Scientist: The target is an RRM domain-containing protein from Naegleria: MQNNTSMMKQRLNEEKDKDPEFLKRTICVLELPFVVDEQQVGNFFKKCDGGVKRLEIIRSGALVFSAAFVEFNKQKGKKKAIELSEKVGQEYDVIILSSEDFLEDKIPTRKEASKSAGSKNTTGGPCKNQ

The starting nanobody, numbered sequentially, is: QVQLQESGGGLVQAGGSLRLSCAASGSTSRIYLMGWYRQAPGKEREFVAGISQRGKTNYADSVKGRFTISRDNDTVYLQMNSLKPEDTAVYYCAAEPLSDESSRDGYDYWGQGTQVTVSS

The two are predicted to dock like this:
Amino acid sequence: MQNNTSMMKQRLNEEKDKDPEFLKRTICVLELPFVVDEQQVGNFFKKCDGGVKRLEIIRSGALVFSAAFVEFNKQKGKKKAIELSEKVGQEYDVIILSSEDFLEDKIPTRKEASKSAGSKNTTGGPCKNQ
Amino acid sequence: QVQLQESGGGLVQAGGSLRLSCAASGSTSRIYLMGWYRQAPGKEREFVAGISQRGKTNYADSVKGRFTISRDNDTVYLQMNSLKPEDTAVYYCAAEPLSDESSRDGYDYWGQGTQVTVSS
Repeated sequence: MQNNTSMMKQRLNEEKDKDPEFLKRTICVLELPFVVDEQQVGNFFKKCDGGVKRLEIIRSGALVFSAAFVEFNKQKGKKKAIELSEKVGQEYDVIILSSEDFLEDKIPTRKEASKSAGSKNTTGGPCKNQ
Repeated sequence: QVQLQESGGGLVQAGGSLRLSCAASGSTSRIYLMGWYRQAPGKEREFVAGISQRGKTNYADSVKGRFTISRDNDTVYLQMNSLKPEDTAVYYCAAEPLSDESSRDGYDYWGQGTQVTVSS
């Protein structure tokens, strides 16, 4: 069975082939609960400019997590989602990154996520939530 | 090429404990998901436990509360407590790489397995 990462790359490339601007409006969400629906994922991004155009949940079986891509109506919505990625990621226990970074295998590692969480200083303290 | 090597299997009496280890080696340390499956003779392989790079865990209902998965970089561990004869199986390590376009196959990597035998 194809794993989530490979399936997501396939789906992102298929959509990119249909619309060259697709990636500019799209992010990826990783480590979603296996039992998750589009409404739940869409709610993570309610406050992003122009709202979510659509999203697609990827479920691959081996290690029982879900992933998704989220296409926004506007590039500004994607930019806002990336700005909020650490906050949203901590609140919902997911990883959020741009579709471009995902296709380049730039998924944050445990070491990188730990450094990033420990180095934030814009809101008065480091994020400690898991 | 990622290679997975399990260790720590053996014979133990019911109620006992074992700790399995699986180390990933090869061209990359970028392993996204790691976990364990098991297969008893004459049965289908079944999921036991999984852990993400960030430490998020998932367990089969049959092992919840008895088994604990943990991870240090690209090495995964399975602490098996309160073992029962029905836990007897070959335990396989599995890993999902962070994937790259050069990989082409898009499938998980599997170890060769380690035998766990729980006697009554």

All structures here, and every gain, loss or lack of change, are computed rather than measured.

What does Asp108Thr in the binder's CDR3 do?

Colleague: It is predicted to stabilize the complex greatly. Aspartate rests against target Asn3 and Ala62; threonine keeps the Ala62 contact and adds a backbone hydrogen bond to target Met1. Binder Glu96 also bonds to that alanine's backbone. A small, uncharged residue may suit this patch. This becomes the working design.

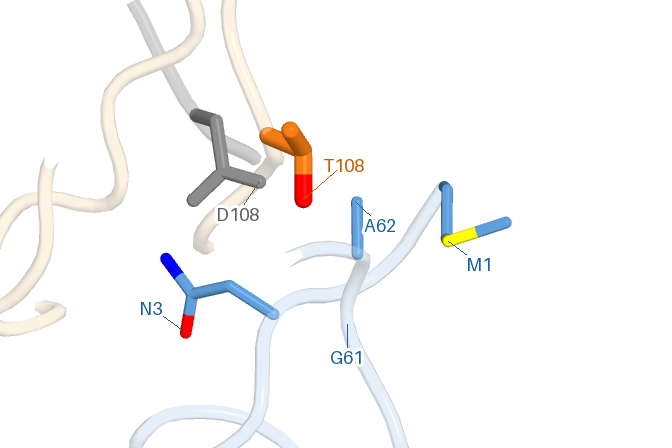
Asp108Thr near target Met1, Asn3 and Ala62, with the old side chain gray, the new orange and the target blue. Here and below, any dashes link polar atoms that lie close in one sampled model; the text follows the consensus of the predictions, so the two can differ.

Scientist: What about Leu33Phe/Ser99Gly, in CDR1 and CDR3?

Colleague: The modelled interaction is essentially unchanged, so the working design stays. Phenylalanine covers target Leu63 and Phe65, as leucine does. Glycine retains serine's backbone bond to target Lys9 and adds one to Thr5, while binder Tyr107 loses its bond to target Asn3.

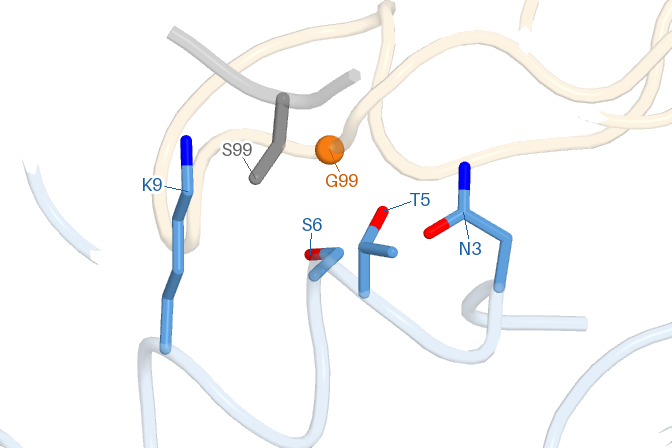
Ser99Gly near target Thr5 and Lys9.

Scientist: And Gln53Arg in CDR2?

Colleague: This mutant is a poorer predicted binder. Glutamine grazes target Thr109, whereas arginine finds no lasting partner. Backbone bonds from CDR3 to target Met1 and Asn3 also disappear, which may contribute.

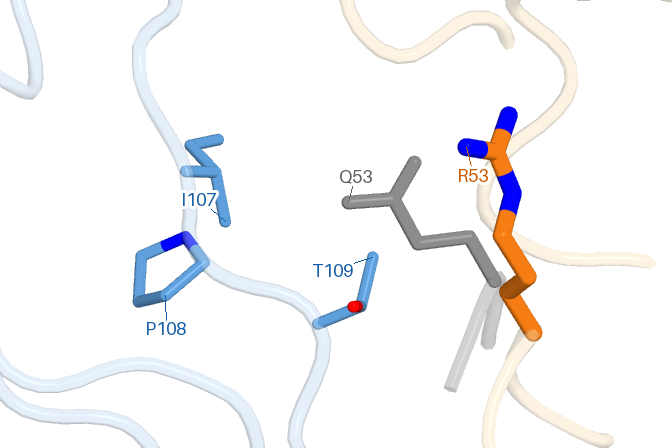
Gln53Arg near target Ile107, Pro108 and Thr109.

Scientist: How does Gln53Arg/Ser99Pro/Arg104Ser/Asp105Glu fare?

Colleague: It is predicted to bind much more weakly. Arginine now leans on target Thr109, proline and serine contact the helix around target Lys9, and glutamate, like aspartate, only brushes it. However, binder residues 106 to 108 lose their backbone bonds to target Met1 and Asn3, perhaps because proline constrains CDR3.

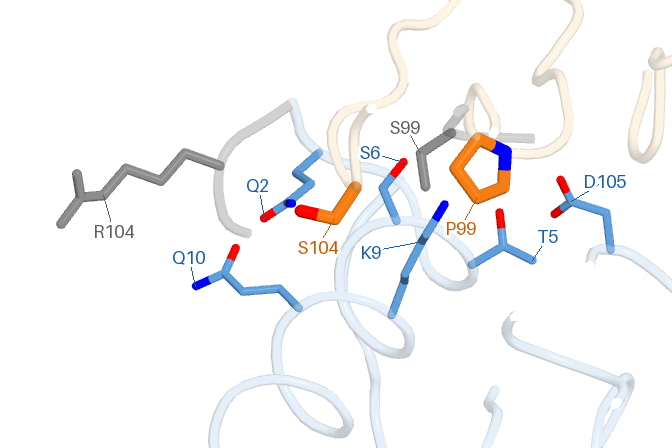
Ser99Pro/Arg104Ser near target Ser6, Lys9 and Gln10.

Scientist: What does Leu33Phe do alone?

Colleague: The modelled interaction gets weaker. Both side chains sit against target Leu63 and Phe65, so the larger ring gains no partner. Binder Tyr107 loses its bond to target Asn3, but that also happens in the neutral Leu33Phe/Ser99Gly mutant, so contacts don't fully explain the decline.

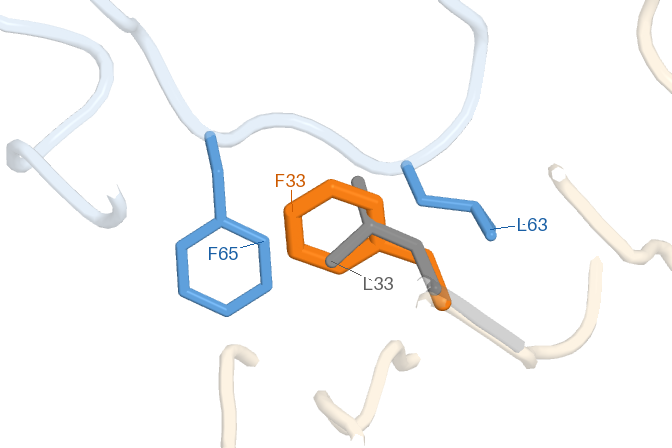
Leu33Phe beside target Leu63 and Phe65.

Scientist: And Gly55Gln/Asn58Tyr/Arg104Lys/Gly106Ser, across CDR2 and CDR3?

Colleague: That set is predicted to destabilize the complex greatly, although lysine and serine add backbone bonds to target Ser6. Glutamine makes no stable contact. Tyrosine stays against target Phe65 but loses asparagine's hydrogen bond to the Val64 backbone, one possible cost among four mutations.

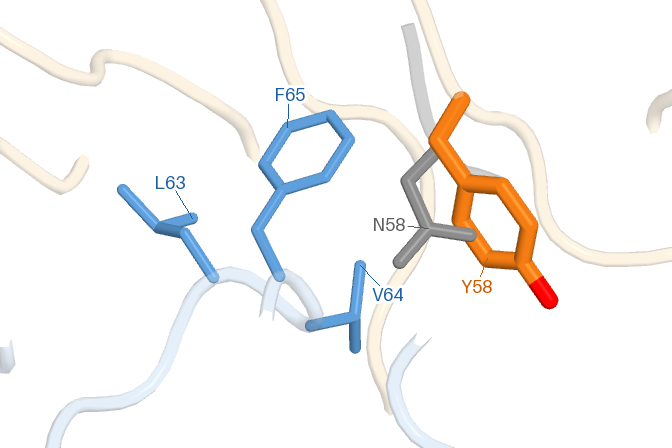
Asn58Tyr beside target Val64 and Phe65.

Scientist: What happens with Leu33Phe/Gln53Arg?

Colleague: The pair is predicted to bind more weakly. Phenylalanine keeps leucine's partners, and arginine settles against target Thr109. Binder Arg30 gains a salt bridge to target Asp105 but nears the positive Lys9, and binder Tyr107 loses its backbone bond, so the gains may be outweighed.

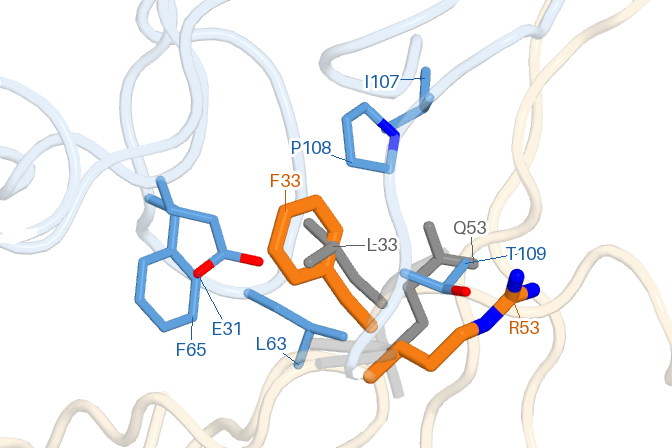
Leu33Phe/Gln53Arg with target Leu63, Phe65 and Thr109.

Scientist: How about Gly35Leu/Gln53Phe/Asp100Arg/Ser103Asn, spanning all three CDRs?

Colleague: It is a far poorer predicted binder. Leucine reaches target Ala62 and Val64, phenylalanine covers target Ile107 to Thr109, and asparagine bonds to target Ser6, while arginine stays unengaged. Yet binder Tyr32 loses its bond to target Glu31, and binder Leu33 and Tyr37 lose packing against target Leu63 and Ala62. Added bulk may displace more useful contacts.

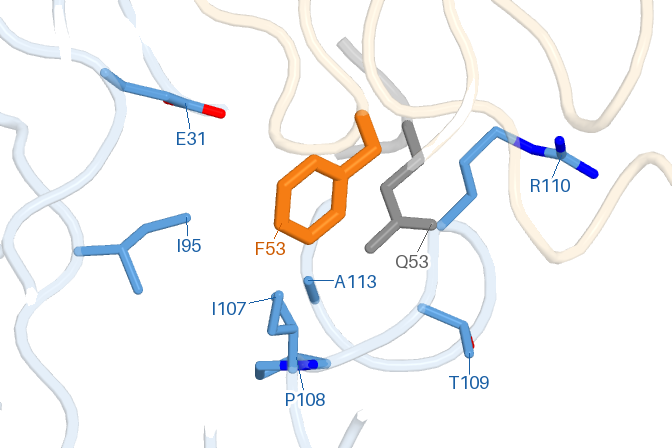
Gln53Phe near target Ile107, Pro108 and Thr109.

Scientist: And Ile51Met/Tyr107Met, in CDR2 and CDR3?

Colleague: The modelled interaction gets much weaker. Position 51 gives up a faint contact with target Phe65, and position 107 loses its backbone bond to target Asn3. Binder Asn58 also stops bonding to target Val64, suggesting that both loops are disturbed.

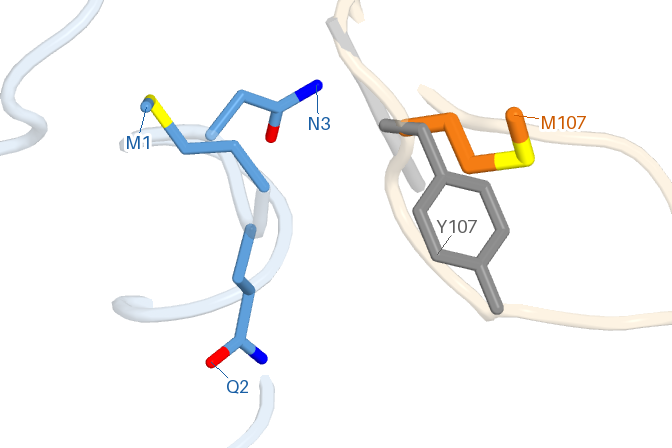
Tyr107Met near target Met1, Gln2 and Asn3.

Scientist: What comes of Arg30Ser/Tyr32His/Ile51Leu/Gln53Val, in CDR1 and CDR2?

Colleague: It is predicted to bind far more weakly, with no reliable placement on the target. In the working design, Arg30 bonds to the backbone of target Ile107 and binder Tyr32 to target Glu31, while the other two make only glancing contacts. Losing those bonds is a plausible cause.

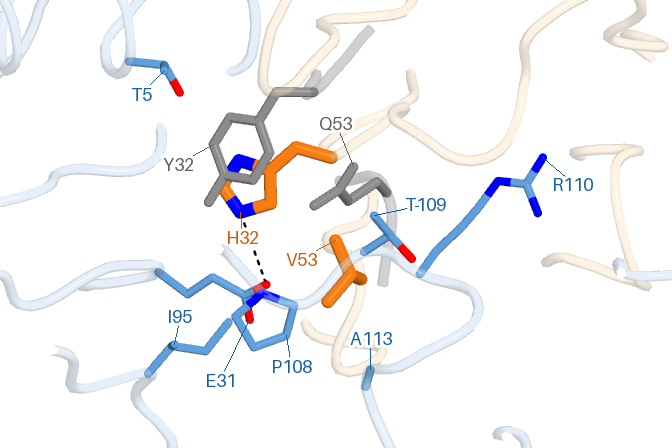
Tyr32His/Gln53Val with target Thr5, Glu31 and Thr109.

Scientist: And Arg30Ser/Lys56Arg/Asp105Lys/Thr108His?

Colleague: These mutations are predicted to destabilize the complex markedly, and the binder shifts. Serine and the new lysine lack stable partners, and histidine trades threonine's bond to target Met1 for one to Gly61. In CDR2, Arg56 loses lysine's salt bridge to target Asp93 and its bonds to the Glu31 and Asp93 backbones. Keeping the charge does not guarantee keeping the geometry.

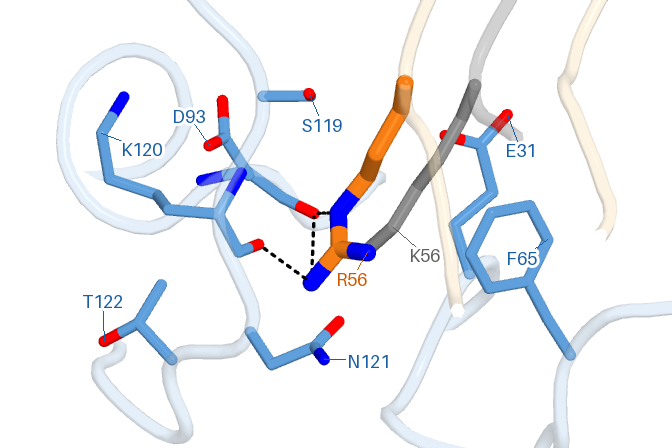
Lys56Arg near target Glu31, Phe65 and Asp93.

Scientist: What about Tyr32Arg/Lys56Arg/Pro97Ala/Arg104His?

Colleague: It is a much poorer predicted binder, with no trustworthy bound arrangement. Binder Arg104 has no regular partner to lose, but Tyr32 and Lys56 both hold target Glu31, and binder Pro97 makes a backbone bond to target Asn3. Several anchors may fail together.

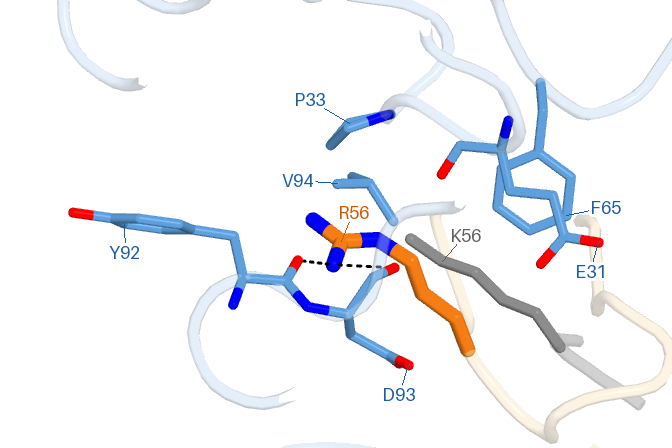
Lys56Arg with target Glu31, Pro33, Phe65 and Asp93.

Scientist: How does Leu33Ala fare?

Colleague: The modelled interaction gets far weaker, and the binder's position becomes uncertain. Leucine lies against target Leu63 and Phe65, and alanine is probably too short to cover that hydrophobic surface. This fits the milder penalty for phenylalanine, which still reaches both.

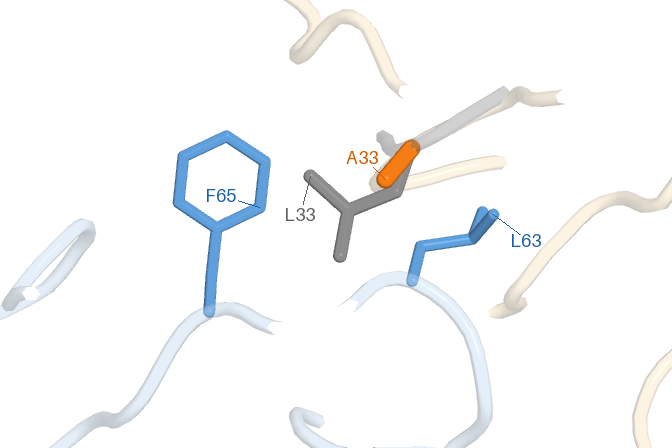
Leu33Ala, laid onto the earlier design's pose, beside target Leu63 and Phe65.

Scientist: And Leu33Phe/Gln53Arg/Ser99Gly/Glu101Leu?

Colleague: This mutant is predicted to bind more tightly and becomes the working design. In CDR3, Glu101 has no lasting contact, whereas leucine lies along target Ser6, Lys9 and Gln10. Glycine adds a backbone bond to target Thr5, phenylalanine keeps the hydrophobic contacts, and arginine skims target Ile107 and Pro108. The new helix packing may help, but no mutant isolates Glu101Leu, so the credit belongs to the combination.

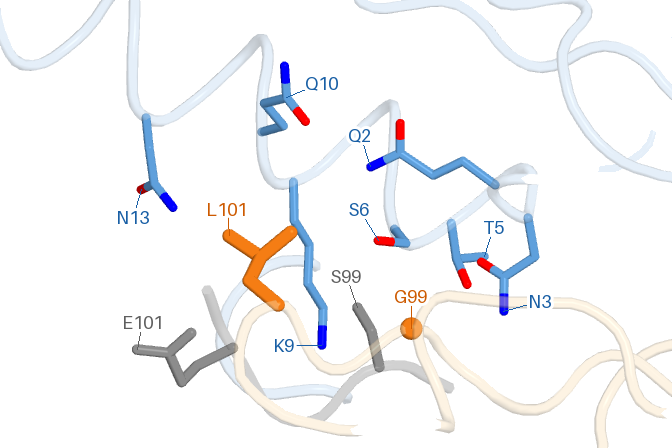
Ser99Gly/Glu101Leu near target Thr5, Ser6, Lys9 and Gln10.

Scientist: What does Tyr32Arg/Ile51Phe/Ser52Glu/Thr108Val do?

Colleague: It is predicted to destabilize the complex severely, leaving no dependable structure. Beforehand, binder Ile51 brushes target Phe65, binder Thr108 rests on target Ala62, and binder Tyr32 and Ser52 both hydrogen-bond to target Glu31. Glutamate at 52 could repel that acidic residue, though its effect isn't separated from the others.

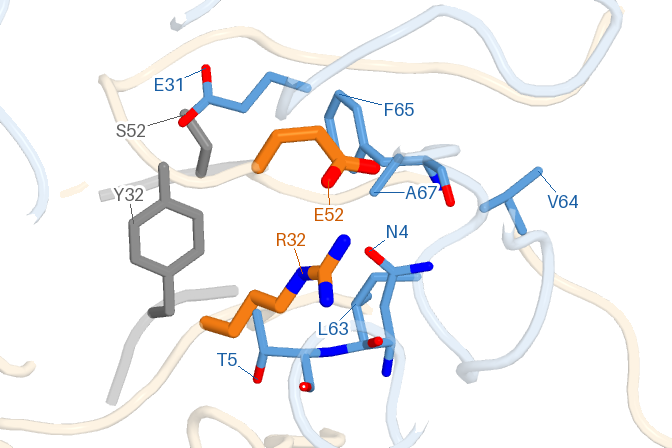
Tyr32Arg/Ser52Glu, laid onto the earlier design's pose, near target Glu31 and Phe65.

Scientist: And Leu98Ile/Leu101Ala in CDR3?

Colleague: The modelled interaction gets stronger, and both mutations are kept. Isoleucine retains leucine's contact with target Ile107 but not Asp105. Alanine exchanges the helix packing for a backbone bond to target Ser6, so a large side chain at 101 appears unnecessary. Binder Gly106 and Thr108 gain bonds to target Asn3 and Met1, suggesting a better-seated loop.

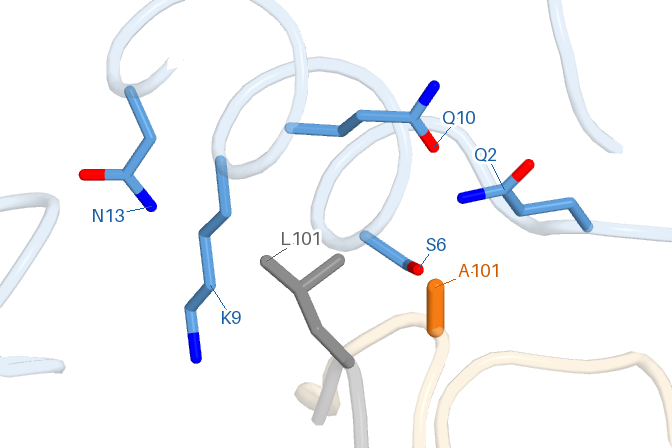
Leu101Ala near target Ser6, Lys9 and Gln10.

Scientist: Which design is best overall?

Colleague: The one carrying Leu33Phe/Gln53Arg/Leu98Ile/Ser99Gly/Glu101Ala/Asp108Thr has a confidently modelled interface and is predicted to bind far more tightly than the start: QVQLQESGGGLVQAGGSLRLSCAASGSTSRIYFMGWYRQAPGKEREFVAGISRRGKTNYADSVKGRFTISRDNDTVYLQMNSLKPEDTAVYYCAAEPIGDASSRDGYTYWGQGTQVTVSS

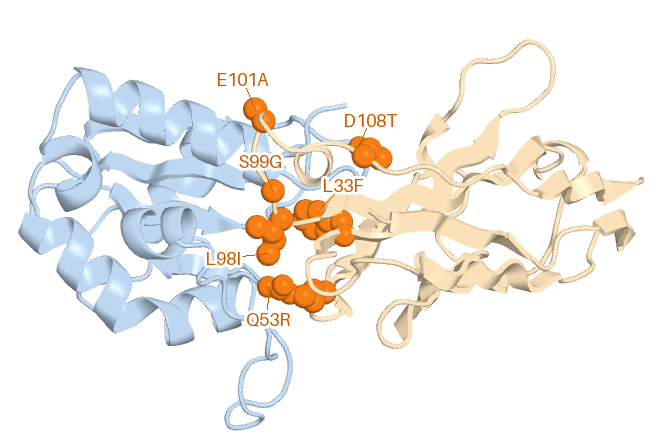
The final complex, with the target pale blue, the binder pale orange and side chains differing from the start as orange spheres.

Scientist: What does this target want from a binder?

Colleague: The predictions favor hydrogen-bond donors and positive charges around target Glu31 and Asp93, supplied by binder Tyr32, Ser52, Arg54 and Lys56. For the target's Ala62 to Phe65 loop, they favor a sizeable hydrophobic residue at binder position 33, supported by framework aromatics Tyr37 and Phe47 and a hydrogen bond from Asn58.

Along the target's N-terminal stretch, they favor backbone bonding by CDR3, with threonine rather than aspartate at binder position 108, the only gain traced to a single mutation. Binder Ile98, Gly99 and Ala101 are supported only in combination, as are Phe33 and Arg53, which are each unfavorable alone.

The predictions argue against shrinking position 33 to alanine, and against combinations that replace the donors around target Glu31 or add bulk at the expense of existing contacts.